# Designing a minibinder for Mpv17-like protein

The target is Mpv17-like protein from Silurus.

Target sequence: MLNLLPAGRMRKVFPWLANVSLYSTLYAGGDLVHQRVTRRHGAEIDWRRTRNVALVAFCFHGNWNYFWLRALERRFPGRSISMVLSKVALDQSFSSPLAISVFYTGMSLLEGKEDIFEAWRERFFNTYKSGLMYWPFMQFMNFLLVPPFLRTVFMGCSAFVWSAFLCFSQQSGDGTAAMALDWIISPEKRIISHSTNEEK

Starting binder: GPKDKKDKSKEELELEKAEVKILKPILKEILAIFKEIKDILQKILAAFPGVSGVAFDTFRDFAEDPFDMVDELELFINEMN

Modelled complex:
Amino acid sequence: MLNLLPAGRMRKVFPWLANVSLYSTLYAGGDLVHQRVTRRHGAEIDWRRTRNVALVAFCFHGNWNYFWLRALERRFPGRSISMVLSKVALDQSFSSPLAISVFYTGMSLLEGKEDIFEAWRERFFNTYKSGLMYWPFMQFMNFLLVPPFLRTVFMGCSAFVWSAFLCFSQQSGDGTAAMALDWIISPEKRIISHSTNEEK
Amino acid sequence: GPKDKKDKSKEELELEKAEVKILKPILKEILAIFKEIKDILQKILAAFPGVSGVAFDTFRDFAEDPFDMVDELELFINEMN
């Protein structure tokens, strides 16, 4: 602890700044994974895109995650099945649509698009459905199978995978889990889809 | 010994001053960004004064903490030497 810093305020401010930095890093990492999986061998990493992803996550997703989960816990306290399901239901009905919308519109804004809602209109519903297939399953696995001391690691890995999917869906995919799985499983489809996207 | 403790304390103070010199401008930029976000959130909340429901009530509860945290960051920066 720095002696020249207000120690009491540091204890309050530091966890918040650490969380927003973590989310910026996770999303930037997810974008880099997306670029490595979807781009042809030897293609350069688009660092401007990774910067934009990091900025959106720093300004919104890190802050939202930090404060929204605290608000949910105040509203639905405890770890009972009823309270957990209520937190998950509200998170998936309100927080998830908001976070997806901010990602698509924030990226379009930073890319200088004239219509910042075009990508959102095309991909939002598919991305939201994909999230509904992913997060309830991952949270169920987390509560049933993951020891409590490993839950943070499990959720961090889950969020990292999700951010790679979001970056894929924004740039290369259509928001559907089916297209993302096709690209992972079938390298031939990745090559064909990638070439089509670049040409058009 | 006392000499070792004094030398270590002097080195720690110089490192602390360097850390403050580097950190304070960075934190001021972050504060400026988050103040703009706070202003936008305040305008959003003001745009929906009569709306009720579990989601919006939770969103209003949400807003109290980030407003306080932006204030805490500003005070933190002002108290840095």

All structures here are computer models, and all binding effects are predicted from them rather than measured.

## 1. M69Q + F76L

What do these second-helix replacements do? They are predicted to be harmless, but bring no gain, so neither is kept. Gln69 retains methionine's contacts with target Trp16 and Phe67, loses target Val13, and hydrogen-bonds to the target's Lys12 backbone. Leu76 keeps phenylalanine's contacts and adds Val13.

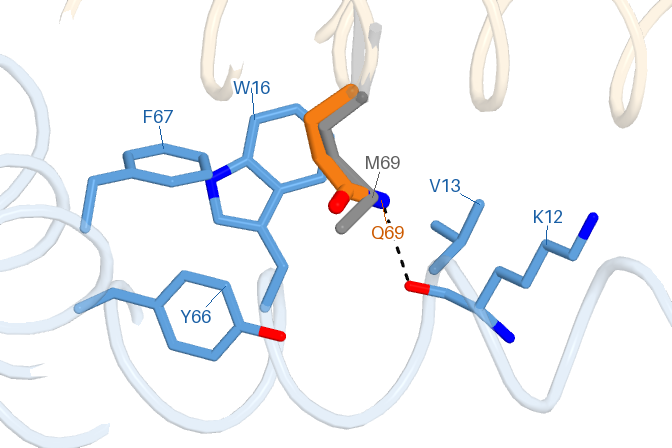
M69Q near target Lys12, Trp16 and Phe67, with the old side chain gray, the new orange and the target blue. Here and below, any dashes link polar atoms that lie close in one sampled model; a bond that most other predictions lack is treated as absent in the text.

## 2. D4N + F76L

What if F76L comes with D4N instead? Computed binding goes up, and this mutant becomes the running best. Leu76 still meets target Pro6 and Arg9, and trades Met10 for Val13, a suitably nonpolar neighbor. Binder position 4 has no lasting contact either way, so the contacts leave each replacement's share unclear.

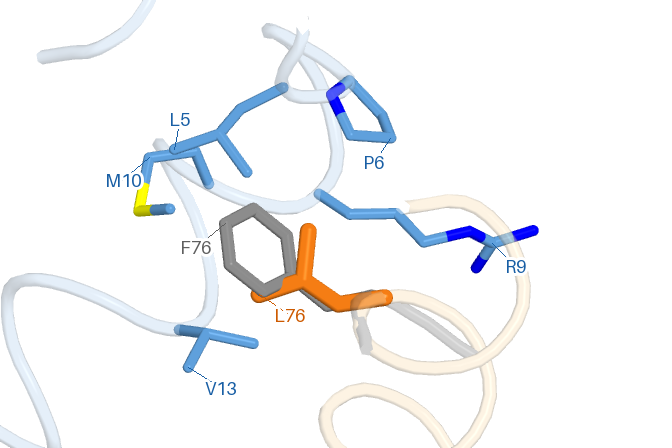
F76L beside target Pro6, Arg9, Met10 and Val13.

## 3. L27A + E79R

How does this pair compare with the running best? Computed binding goes down sharply, and no reliable pose emerges. Binder Glu79 formed a salt bridge with target Arg9, which arginine would probably repel. Binder Leu27 only grazed target Leu17, but alanine might weaken the binder's own packing.

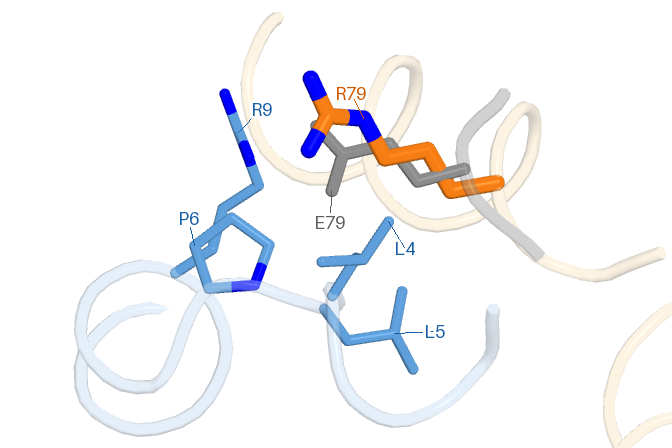
E79R near target Pro6 and Arg9.

## 4. F34E + T58K

What follows from adding two charges? The predicted effect is negative. Binder Phe34 lay against target Trp16 and Phe58; glutamate loses Phe58 while hydrogen-bonding to target Asn63. Lys58 gives up threonine's packing on target Trp68, Ala71 and Leu90. These largely nonpolar surfaces probably suit charges poorly.

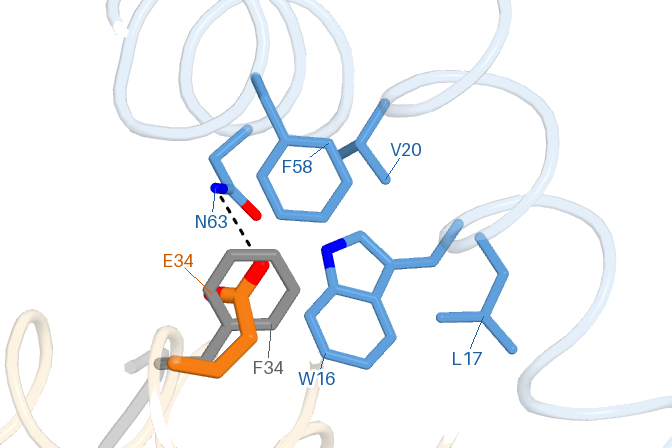
F34E among target Trp16, Phe58 and Asn63.

## 5. E16L + T58V

And two hydrophobic replacements? This mutant is expected to be a much weaker binder. Leu16 loses glutamate's light touch on target Leu2 and Leu4. Val58 keeps target Trp68 and Leu90 and swaps Ala71 for Arg75. Threonine's hydroxyl may matter, but these modest changes hardly explain the drop.

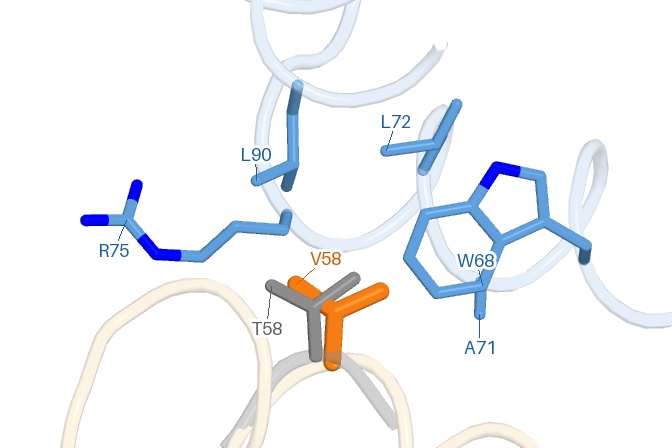
T58V near target Trp68, Ala71, Arg75 and Leu90.

## 6. K17E + L75F

How does a charge reversal fare alongside a new ring? The pair is predicted to be very harmful, leaving the binder's placement uncertain. Binder Lys17 brushed target Leu4, and binder Leu75 rested on target Arg9. Phenylalanine might crowd that arginine, though the cause is unresolved.

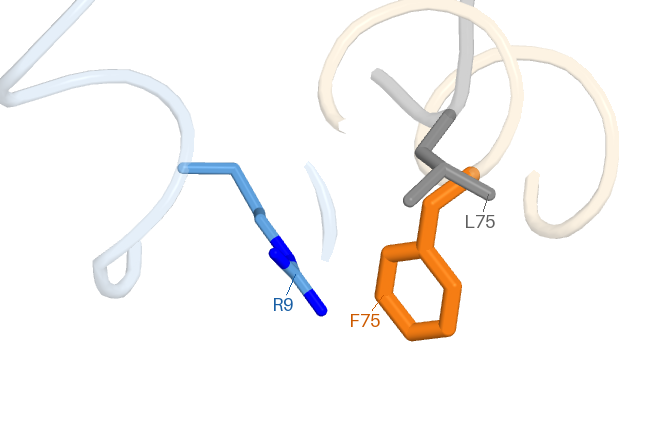
L75F beside target Arg9.

## 7. L23F + F59N

What if one helix gains a phenylalanine and the other loses one? Computed binding goes down steeply, with no dependable model of the complex. Binder Phe59 packed against target Trp64 and Phe94, rings that small, polar asparagine would probably cover poorly. Binder Leu23 only skimmed target Leu5, but its enlargement could also contribute.

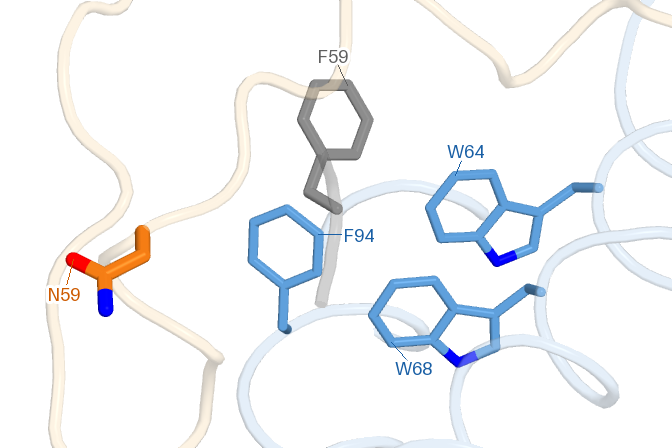
F59N, laid onto the earlier design's pose, near target Trp64 and Phe94.

## 8. F62V + L76D

What comes of these two smaller side chains? The predicted effect is strongly negative. Val62 still touches target Trp64, Phe67 and Trp68, although valine is less suited to helices. Asp76 hydrogen-bonds to the target's Met10 backbone but abandons Pro6, Arg9 and Val13. Binder Glu72 also loses its salt bridge to Arg9, suggesting wider disruption there.

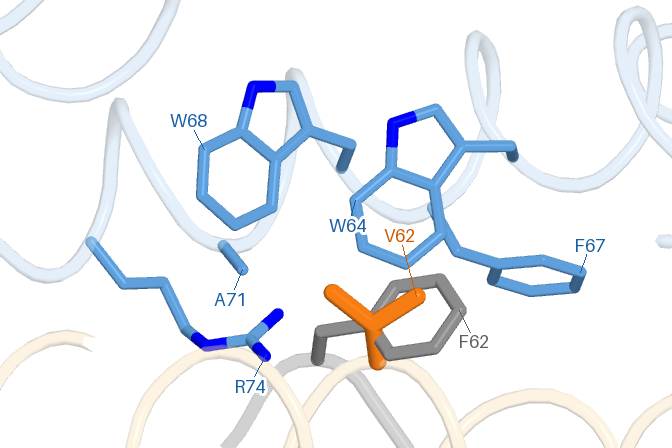
F62V among target Trp64, Phe67 and Trp68.

## 9. F59R + E79D

How do these second-helix changes fare? A far weaker binder is expected, and its pose cannot be trusted. Arg59 would put a charge where phenylalanine met target Trp64 and Phe94. Asp79 stays acidic but may be too short to pair with target Arg9 as glutamate did.

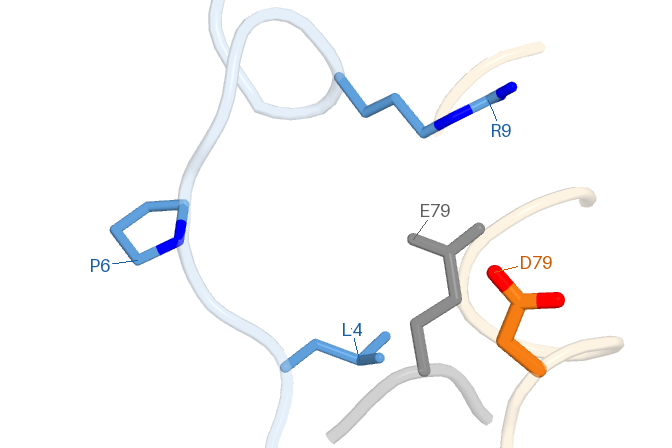
E79D near target Pro6 and Arg9.

## 10. E14A + P66Y

What happens with one replacement in each helix? Computed binding goes up greatly, making this mutant the running best. Binder Pro66 touched target Phe67; tyrosine keeps that contact and reaches target Asn63. The larger ring plausibly covers more surface, and removing proline may steady the helix. Binder position 14 has no persistent contact before or after, though alanine could also favor its helix. Elsewhere, binder Glu16 and Asp57 gain hydrogen bonds with target Asn3 and Arg75, respectively.

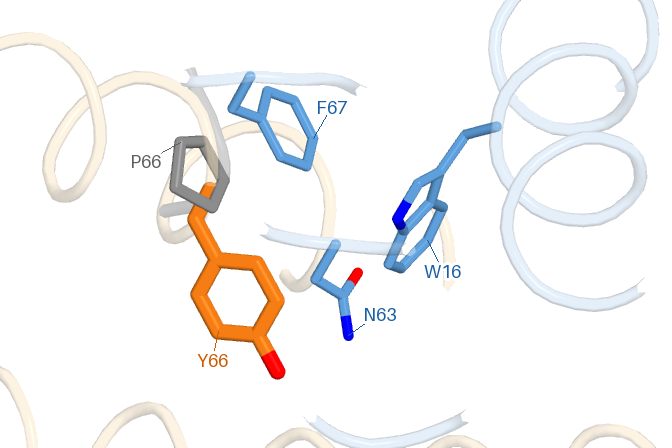
P66Y beside target Trp16, Asn63 and Phe67.

## 11. E19V + F34L

What do these first-helix replacements do to the running best? They are predicted to be harmful. Leu34 keeps target Trp16 but, like glutamate earlier, loses target Phe58, hinting that spanning both takes a large ring. Val19 exchanges glutamate's contact with target Leu2 for a faint one with Leu5.

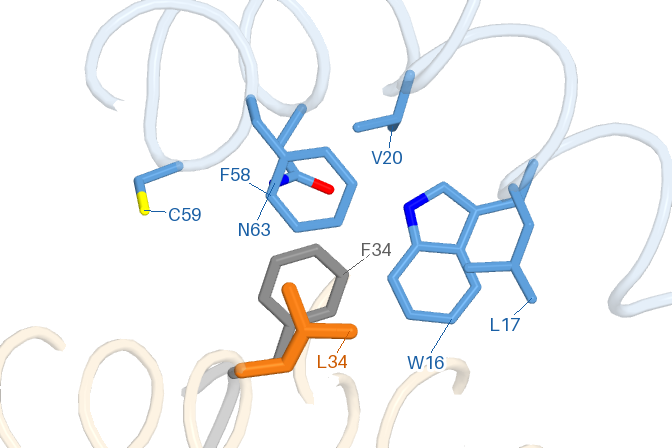
F34L near target Trp16 and Phe58.

## 12. D65W + E72Y

What if two acids become aromatic? Computed binding goes down heavily, and the binder shifts position. Trp65 touches target Trp16, Asn63 and Phe67, but forfeits aspartate's salt bridge with target Arg74. Tyr72 finds no stable partner, whereas glutamate paired with target Arg9 and Lys12. The added packing apparently cannot replace those charge pairs.

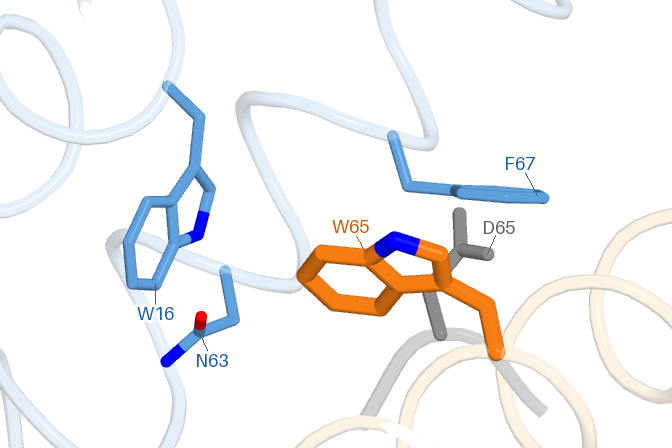
D65W near target Trp16, Asn63 and Phe67, with the old binder laid onto the new pose.

## 13. F62L + M69S

What is the effect of trimming these two side chains? It is predicted to be neutral, and the running best stays. Leu62 retains target Trp64 and Phe67 and adds Trp68, so a ring seems optional. Ser69 loses target Lys12 and Val13 but still meets Trp16 and Phe67.

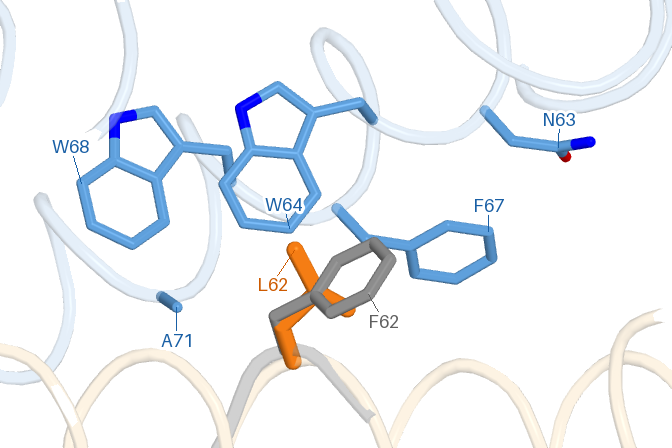
F62L among target Trp64, Phe67 and Trp68.

## 14. L13N + L76A

And replacing two leucines? Computed binding holds about level, so neither replacement is adopted. Asn13 lets go of target Leu4. Ala76 loses target Pro6 and Val13 and only brushes Arg9 and Met10. Binder Leu73 picks up Val13, perhaps compensating.

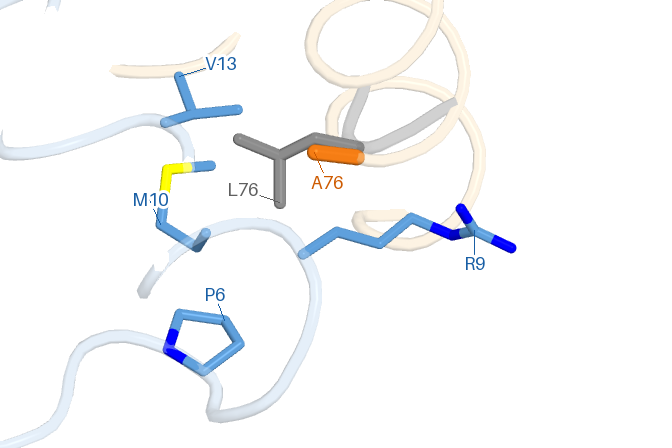
L76A near target Pro6, Arg9, Met10 and Val13.

## 15. I33F + V54W

How do two bulkier side chains compare? The predicted effect is negative. Phe33 loses isoleucine's marginal contact with target Cys59, while Trp54 keeps valine's contact with target Phe76 but loses Arg75. The extra bulk seems to find no useful surface.

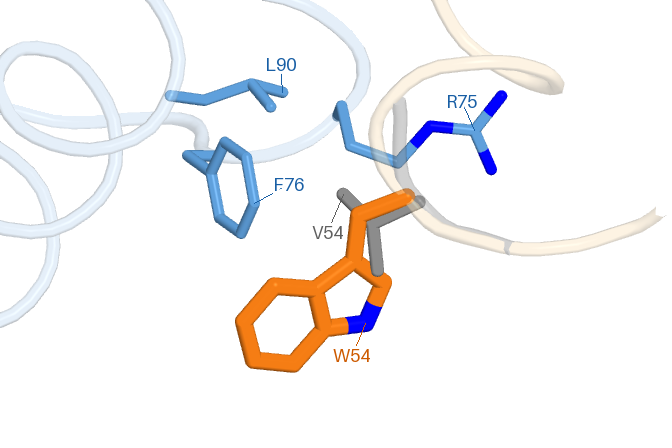
V54W beside target Arg75 and Phe76.

## What the predictions favor

The best design is mutant 10, carrying D4N + E14A + P66Y + F76L, and it is expected to bind much more strongly than the starting binder.

Final sequence: GPKNKKDKSKEELALEKAEVKILKPILKEILAIFKEIKDILQKILAAFPGVSGVAFDTFRDFAEDYFDMVDELELLINEMN

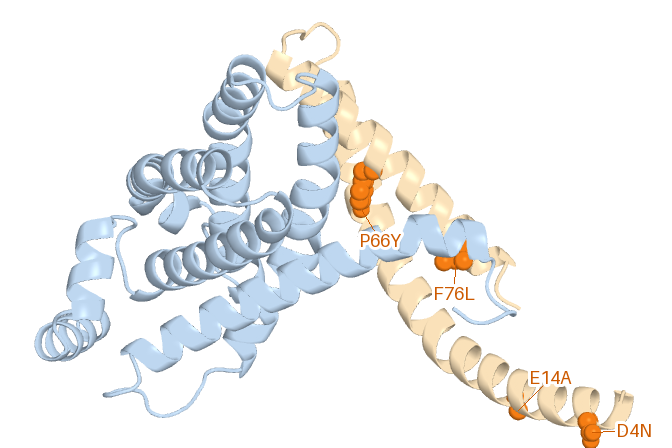
The final complex, with the target pale blue, the binder pale orange and side chains that differ from the start as orange spheres.

Because replacements came in pairs, individual preferences are inferences. The predictions favor aromatic binder residues against the target's rings: Phe34 on Trp16 and Phe58, Phe59 on Trp64 and Phe94, and Tyr66 on Phe67 and Asn63. They also favor acids facing the target's positive charges, with Glu72 at Arg9 and Lys12, Glu79 at Arg9, and Asp65 at Arg74. Binder Thr58 is best kept against target Trp68 and Leu90.

There is more freedom at binder position 62 (phenylalanine or leucine), 69 (methionine, glutamine or serine) and 76 (phenylalanine, leucine or alanine). The models argue against charges at binder positions 34, 58, 59 and 76, against removing or shortening the salt-bridging acids, and against bulk that gains no contact.